Mutating an antibody Fv against a cytochrome c domain-containing protein

The starting design was an antibody Fv that sat against the loops and helices of a cytochrome c domain-containing protein, with both chains making contact. The structures and the effects of the mutations were all computed, and none was measured in an experiment.

Target: MSGFATLCGRLAGAGVLAGLLLSSGPAGADAVALGRQVFLEQAEPRCGACHTLADAGTTGQVGPVLDELKPDAGRVKAAVQNGIGVMPAFEDLTPEQVEAVSAYVAAVAGKAR

Starting design: VH: QVQLKQSDAELVKPGASVKISCKASGYTYIYFFMHWVKQKPEQGLDWIGYIFFESGKTKYNEKFKDKVTLTADKSSSTASMHLNSLTSEDSAVYFCKRDEYRSEYWGQGTTLTVSS VL: DILMTQSHKFMSTSVGDRVSITCKASQDVLDNLAWYQQKPGRSPKVLIYSASTRHTGVPDRFTGSGSGTDFTLTISNVQSEDLTDYFCQQSLKSRYTFGVGTKLELK

Modelled complex:
């Protein structure tokens, strides 16, 4: 079994390195991409219908301009989960979608513009 | 400046259906929620549901989901509430309410009377 | 459903007084609470949203306070036009429920 263990060690080493590169490479880009997709397309009503966010290219005026409000992720998450004022709760979004849009908005609001 | 004009009072028989309309004027902005609220004399308000005017997305109070259908017609700037299978318990004043950022507008109310 | 209880259906006061109207939620609604004023034969008018934020155009004498389950609308220096109905509304998770109201009357 020493030959098998040696072969597995070499394959495991190469597989682990390749796996680590794949799993760690675009993690921030993947989260930002999902969050942006939730903002633009997956939330109903669309977040951009009500909110201006320059990174998303949206100009909605029903809600606050997010580039001016600059909410942290916790504030976005609370608003999305519970609703606030005229903004409804988005109970059809998964926990992953809520986390992604919250992180996205917090990361880009008031930045790059 | 935004005004919500509701349709006139209705007197209907049990078992009938009715449509109550709410027409917005003042400007053509379509990105808002229209809420509907029921009020019986000297009682609290009951939230019926909302519709997002641009997309037609709705949410209903479970108490009304089998009673009420909400629609929106963007070309006429009119939201409508259809009530089916009317009973005396449906007799009330019904309000539309438009929610938007920093503003809240109410229709004048529509009185529905269900009587034999 | 979240039950909103206003313990006093009627409250008596005089012009110039301070009065506090209470509202209790059957479970934690965070700050998702609004206060409405309604005059007879009229549609409701929002006074306070998010528990303590005064709506545009509402006089400074109207103050909202509280969070969670216990909320208060305080009217300082009561005016004659304030002698009408007040009710609370919770909005947690867009499942709106209302208190039955408190009528403020002249003593």
């Amino acid at each position: 079994m020493s030959g098998f263990a040696t072969l597995c060690g070499r394959l495991a080493g190469a597989g682990v390195l390749a796996g680590l590169l794949l799993s760690s490479g675009p993690a921030g880009a993947d989260a930002v991409a999902l969050g942006r997709q939730v903002f633009l397309e997956q939330a109903e009503p669309r977040c951009g219908a009500c909110h201006t966010l320059a990174d998303a290219g949206t100009t909605g005026q029903v809600g606050p301009v997010l580039d001016e409000l600059k909410p942290d992720a916790g504030r976005v998450k609370a608003a999305v989960q519970n609703g606030i004022g005229v903004m409804p709760a988005f109970e059809d979004l998964t926990p992953e979608q809520v986390e992604a849009v919250s992180a996205y908005v917090a990361a880009v609001a008031g930045k790059a513009r | 400046q935004v005004q919500l004009k509701q349709s006139d009072a209705e007197l209907v028989k049990p078992g009938a259906s009715v449509k109550i309309s709410c027409k917005a004027s003042g400007y053509t902005y379509i990105y808002f929620f229209m809420h509907w609220v029921k009020q019986k004399p000297e009682q609290g308000l009951d939230w019926i549901g909302y519709i997002f005017f641009e997309s037609g997305k709705t949410k209903y109070n479970e108490k009304f989901k089998d009673k009420v259908t909400l629609t929106a017609d963007k070309s006429s700037s009119t939201a409508s509430m259809h009530l089916n299978s009317l009973t005396s318990e449906d007799s009330a004043v019904y309000f539309c309410k438009r929610d938007e950022y920093r503003s809240e507008y109410w229709g004048q109310g529509t009185t529905l009377t269900v009587s034999s | 459903d979240i039950l909103m209880t206003q313990s006093h259906k009627f409250m008596s006061t005089s012009v110039g007084d301070r009065v506090s109207i209470t509202c209790k939620a059957s479970q934690d609604v965070l700050d998702n609470l609004a206060w409405y004023q309604q005059k007879p034969g009229r549609s409701p008018k929002v006074l306070i949203y998010s528990a303590s934020t005064r709506h545009t155009g509402v006089p400074d004498r109207f103050t909202g306070s509280g969070s969670g389950t216990d909320f208060t609308l305080t009217i300082s220096n009561v005016q004659s036009e304030d002698l009408t109905d007040y009710f609370c509304q919770q909005s947690l998770k867009s499942r709106y429920t209302f208190g039955v109201g408190t009528k403020l009357e002249l003593k």

Numbering runs sequentially along each chain; binder residues carry VH or VL, and all others are the target's. VH aromatics lay against Pro45, Ala49, Cys50, Pro88 and the stretch from Val62 to Pro64. The third VL loop hydrogen-bonded to Gln81, Asn82 and Ala89, while basic side chains paired with Glu91 and Asp92. Each candidate was made from, and compared with, the best design so far, called the parent.

The first candidate combined VH F33W with VL K93N. VH Phe33 had rested on Pro45 and Pro88, and VL Lys93 had hydrogen-bonded to Gln81 and Asn82. The pair was predicted to diminish binding sharply. No reliable pose emerged; tryptophan may have crowded the prolines, or asparagine may have lacked the lysine's reach.

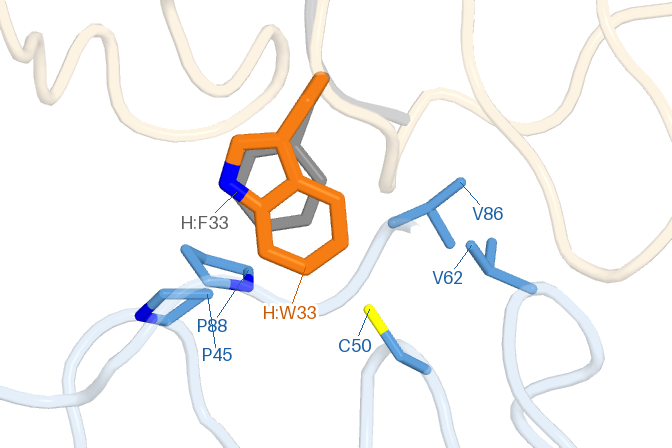
VH F33W near Pro45 and Pro88, with the old side chain gray, the new one orange and the target blue. These views use one predicted model apiece and draw its polar contacts as dashes; some don't hold up in repeat predictions, and the text doesn't count them.

Next came VH F52A with VL N32T and L92N. VH Phe52 had covered Pro45, Ala49 and Cys50, VL Asn32 had grazed Asn82 through Ile84, and VL Leu92 had leaned on Asn82. This candidate came out far behind in the prediction. Its placement was uncertain, plausibly because both chains had given up nonpolar surface.

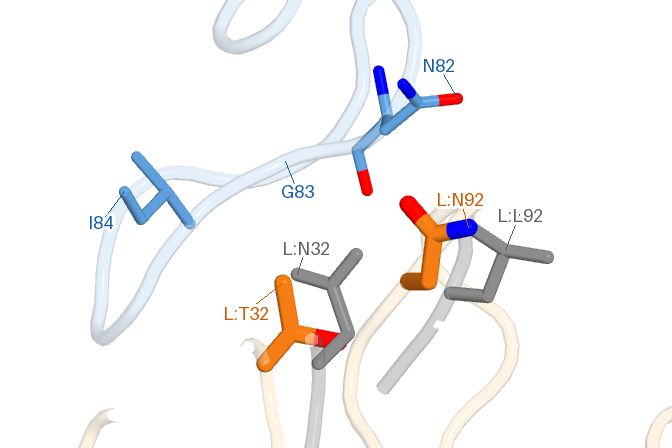
VL N32T and L92N beside Asn82, Gly83 and Ile84.

VL K93G and S94N changed the lysine bonded to Gln81 and Asn82 and the serine that touched Pro88 and bonded to the Ala89 backbone. Predicted binding fell steeply. The model found no convincing arrangement, perhaps because glycine offered no side-chain hydrogen bond and loosened the loop.

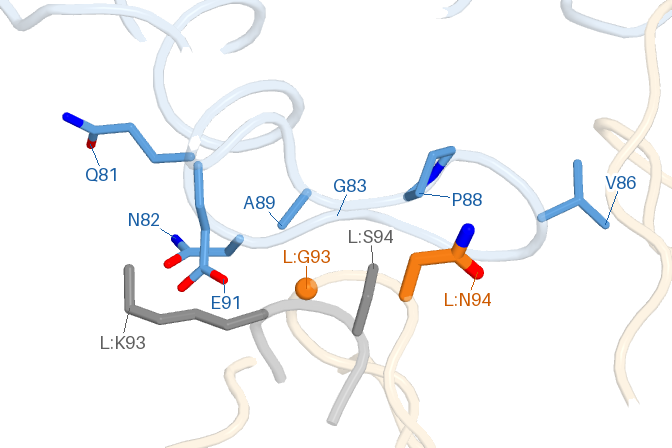
VL K93G and S94N with Gln81, Asn82, Pro88 and Ala89.

VH K59I and Y101W replaced a lysine paired with Glu91 and a tyrosine that lay along Val62, Gly63 and Pro64, bonding backbone to backbone with Val62. They were predicted to diminish binding. The pose was unreliable, but isoleucine could not have kept the salt bridge, and the larger ring may have fitted poorly.

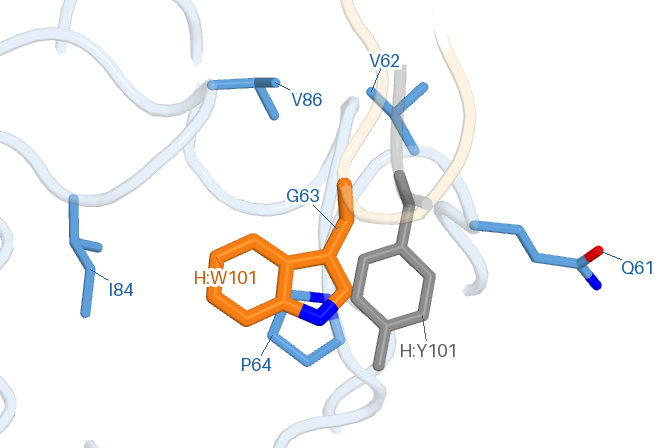
VH Y101W beside Val62, Gly63 and Pro64.

VH Y101I and VL K93N altered that same tyrosine and the lysine at Gln81 and Asn82. The prediction put this candidate far behind. With no trustworthy pose, I could only infer that losing a flat ring, a long polar side chain or both was costly.

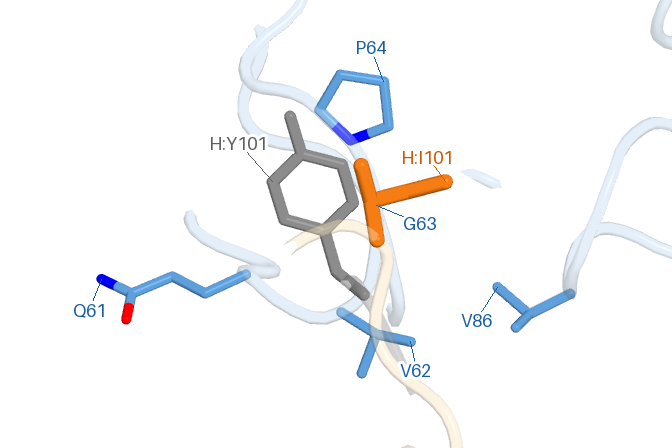
VH Y101I beside Val62, Gly63 and Pro64.

VH F52S and Y101S exchanged the rings over Pro45, Ala49 and Cys50 and along Val62 to Pro64. A large loss of binding was predicted. The Fv had no dependable placement, and serines were probably too small and polar to cover these patches.

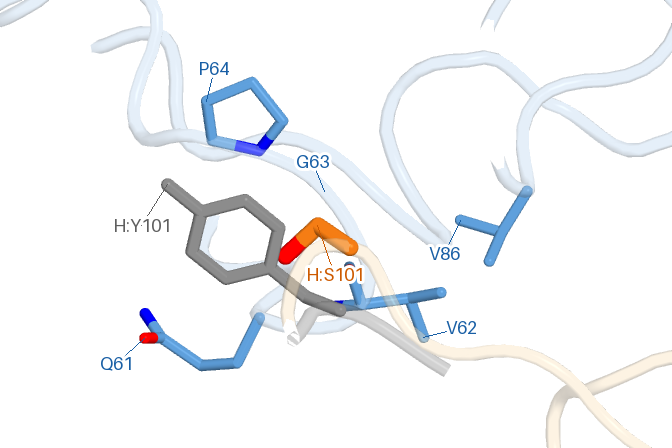
VH Y101S with Val62, Gly63 and Pro64.

Another candidate carried VH Y50P, K57R and K59D. The old residues had touched, respectively, Pro88, Glu44 together with Asp92, and Glu91. It came out behind in the prediction. The pose shifted, and none of the new residues held a steady contact. VH Phe33 moved from the prolines to Val62 and Val86, while VH Tyr29 left Val62 to bond with the Ala49 backbone. Proline may have distorted the strand, and aspartate may have been repelled by Glu91.

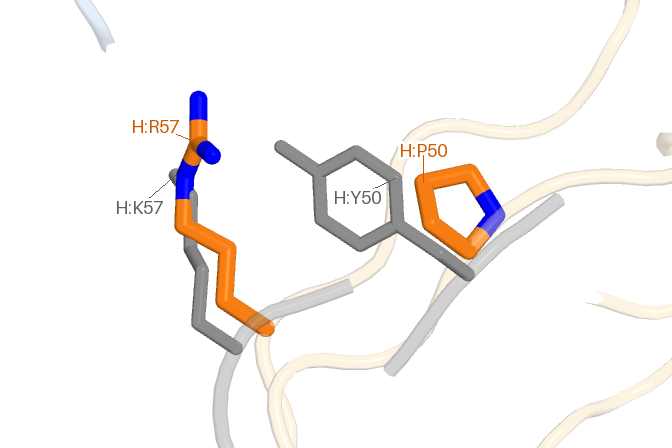
VH K57R and Y50P, with no target residue near enough to draw.

VH F52K and VL S50Y changed the ring on Pro45, Ala49 and Cys50 and a serine that only brushed Ile84 and Gly85. These mutations were predicted to diminish binding greatly. No clear pose remained, and a charge on a nonpolar patch or added bulk near Gly85 could each have been responsible.

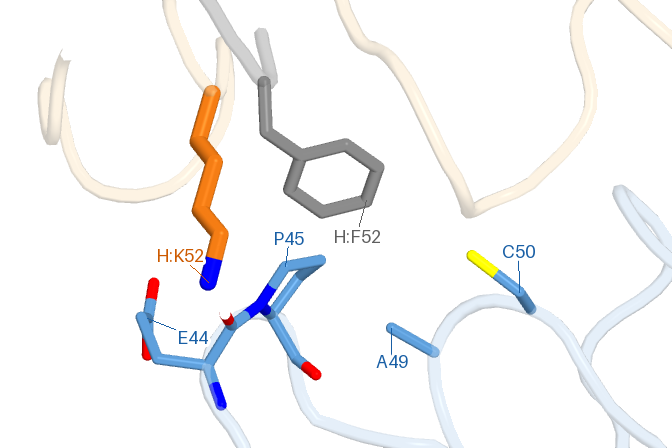
VH F52K with Glu44, Pro45, Ala49 and Cys50.

In VH F32L with VL R95P, the phenylalanine had made no lasting target contact, while the arginine had paired with Glu91. The candidate landed far behind in the prediction. Its pose was doubtful; proline removed the positive charge and may also have reshaped the loop.

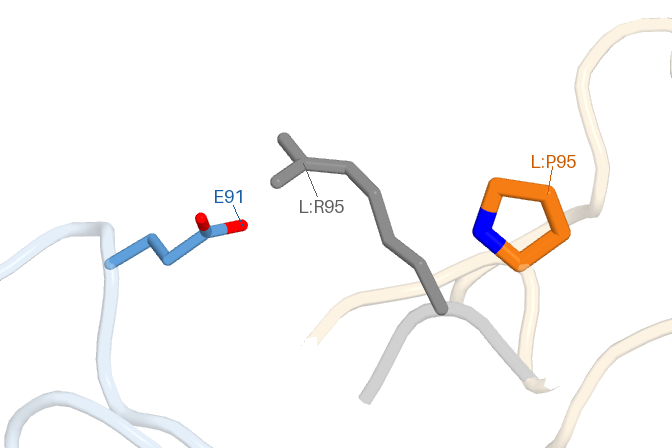
VL R95P with Glu91.

VH K57E and VL S91T replaced the lysine that rested on Glu44 and paired with Asp92, and a serine just within reach of Asn82. Computed binding dropped heavily. No placement could be trusted, but a negative charge between two target acids seemed the likeliest cause.

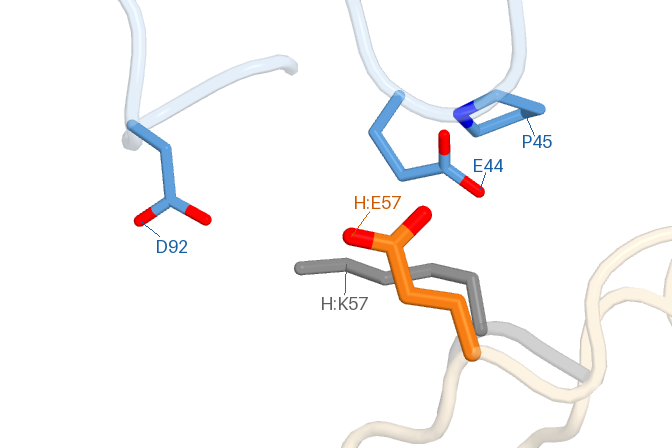
VH K57E with Glu44, Pro45 and Asp92.

VH D99A and E100T changed an aspartate lying against Val86 and a glutamate that skimmed Val62 and Val86. Together they were predicted to boost binding, and this candidate became the parent. VH Thr100 settled on Val62, while VH Ala99 only grazed the valines. VL Asn32 gained a hydrogen bond to the Gly83 backbone, and VH Tyr29 left Val62. Removing charges from beside nonpolar side chains probably lowered the cost of shedding water.

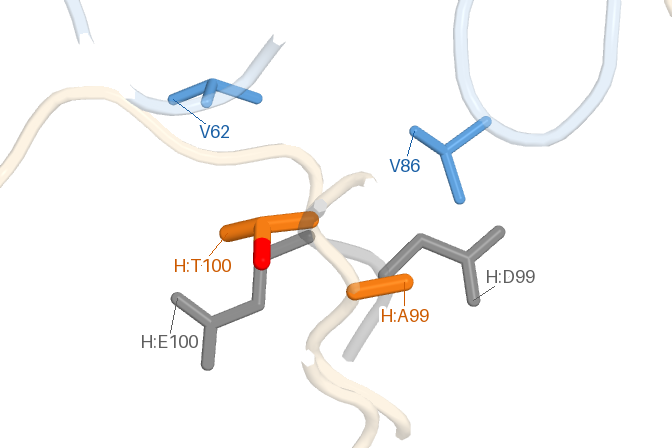
VH D99A and E100T beside Val62 and Val86.

VH E54T and VL N32Q followed. In the parent, the glutamate paired with Arg46 and the asparagine bonded to Gly83. This candidate came out behind in the prediction. VH Thr54 made no steady contact, and VL Gln32 reached Ile84 and the Gly85 backbone instead. New contacts elsewhere at Ala49 and Gly85 apparently did not repay the lost salt bridge and the contacts VL gave up at Gln81 and Asn82.

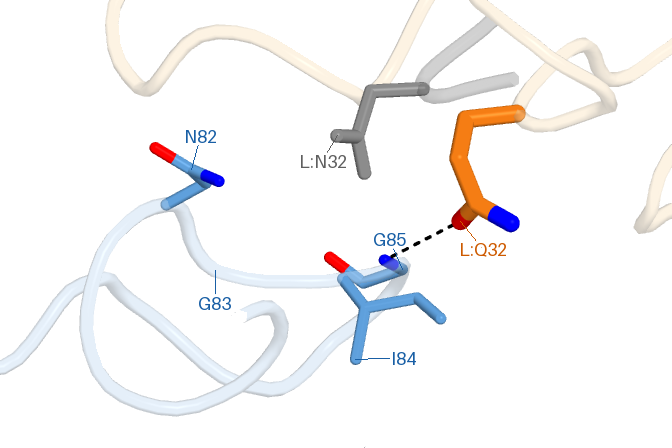
VL N32Q with Asn82, Gly83, Ile84 and Gly85.

VH F52W and K57N altered the ring on Pro45, Ala49 and Cys50 and the lysine at Glu44 and Asp92. They were predicted to diminish binding severely. The pose was unresolved, leaving both the larger ring and the missing charge as suspects.

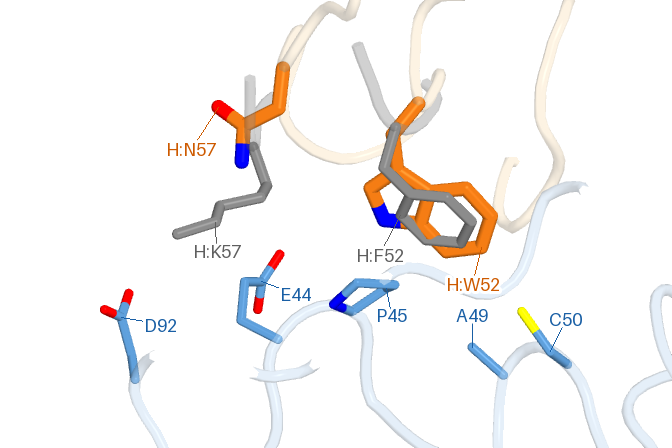
VH F52W and K57N with Glu44, Pro45, Ala49, Cys50 and Asp92.

VH T100D and VL N32Q changed the threonine on Val62 and the asparagine bonded to Gly83. The prediction placed this candidate behind the parent. VH Asp100 still touched Val62, and VL Gln32 lay on Ile84. VL gained hydrogen bonds to Gly85, but VH Phe52 lost Ala49 and VH Glu54 lost Arg46. Returning an acid to the valine may have hurt, as may the longer amide.

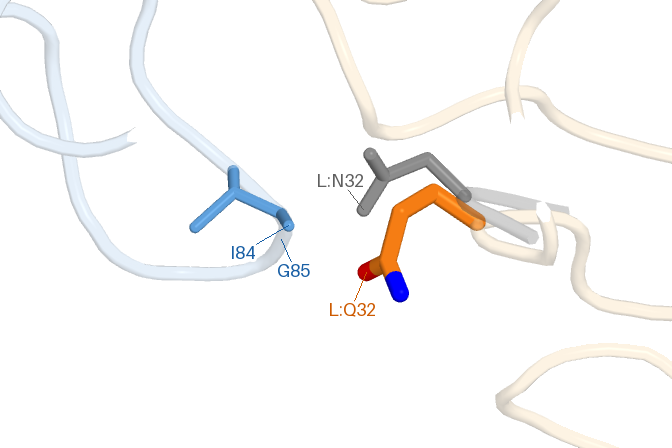
VL N32Q beside Ile84 and Gly85.

VH Y31H and F52W exchanged the tyrosine on Ala49 and the phenylalanine on Pro45, Ala49 and Cys50. This candidate came out ahead in the prediction and became the parent. Both new rings kept those partners, and VH Lys57 added a hydrogen bond to the Glu44 backbone. Tryptophan may have covered the patch more fully, though histidine could share the credit. Since F52W was tolerated here, its earlier setback pointed toward K57N.

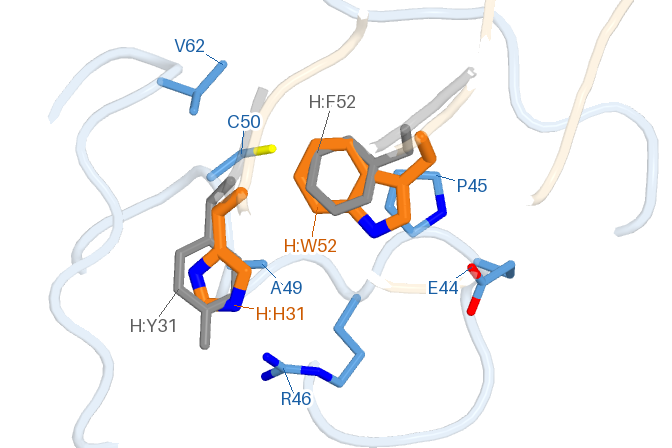
VH Y31H and F52W with Glu44, Pro45, Ala49 and Cys50.

VH Y29S, F33L and Y50W changed a tyrosine that no longer held the target, the phenylalanine on Pro45 and Pro88, and the tyrosine on Pro88. The combination was predicted to boost binding and was kept. VH Ser29 made no steady contact, while VH Leu33 and VH Trp50 both met Pro88. VH Leu33 did not reach Pro45, VL Leu30 left Asn82, and VL Ser94 left Pro88. The contacts alone did not explain the gain, although the smaller leucine may have made room for the tryptophan.

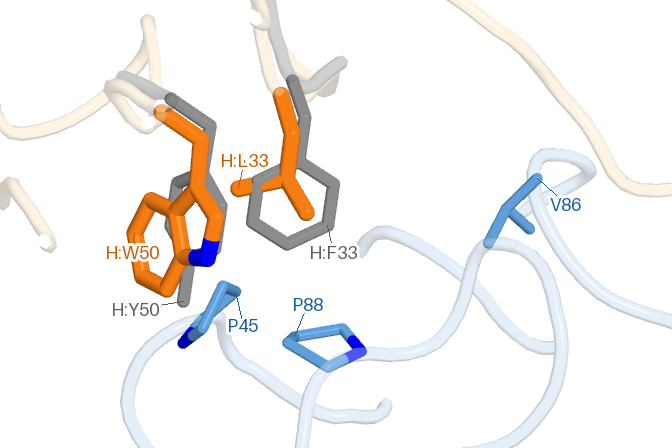
VH F33L and Y50W with Pro45, Val86 and Pro88.

That candidate was the best overall, far ahead of the start in the prediction and with a confidently modelled interface. It carried VH Y29S, Y31H, F33L, Y50W, F52W, D99A and E100T, with VL unchanged.

Final design: VH: QVQLKQSDAELVKPGASVKISCKASGYTSIHFLMHWVKQKPEQGLDWIGWIWFESGKTKYNEKFKDKVTLTADKSSSTASMHLNSLTSEDSAVYFCKRATYRSEYWGQGTTLTVSS VL: DILMTQSHKFMSTSVGDRVSITCKASQDVLDNLAWYQQKPGRSPKVLIYSASTRHTGVPDRFTGSGSGTDFTLTISNVQSEDLTDYFCQQSLKSRYTFGVGTKLELK

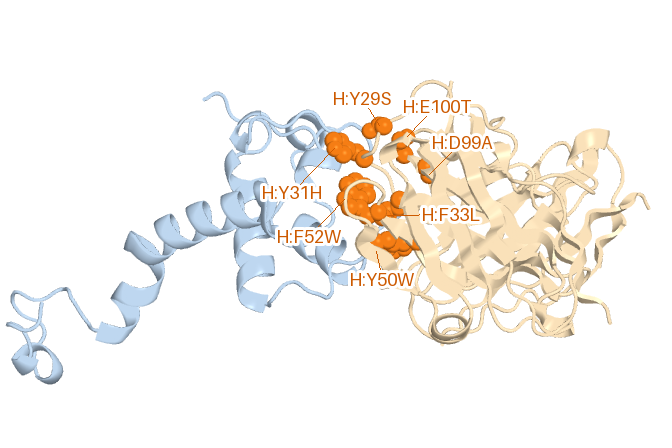
The final complex, with the target pale blue, the binder pale orange and the mutated side chains as orange spheres.

So what did this target want? Mutations always came in groups, so the lessons for single positions remain inferences. The predictions favored a large aromatic at VH 52 over Pro45, Ala49 and Cys50, histidine at VH 31 on Ala49, leucine at VH 33 with tryptophan at VH 50 on Pro88, and tyrosine at VH 101 along Val62 to Pro64. Beside Val62 and Val86, they favored small, uncharged residues at VH 99 and 100.

Around that nonpolar core, they favored complementary charges: VH Lys57 for Glu44 and Asp92, VH Lys59 and VL Arg95 for Glu91, and VH Glu54 for Arg46. VL Asn32, VL Lys93 and VL Ser94 supplied hydrogen bonds to Gly83, Asn82 and Ala89, with VL Leu92 resting on Asn82. The predictions argued against acids facing the target's acids or valines, small or charged replacements for the rings at VH 52 and 101, prolines at VH 50 or VL 95, shortening VL Lys93 and lengthening VL Asn32.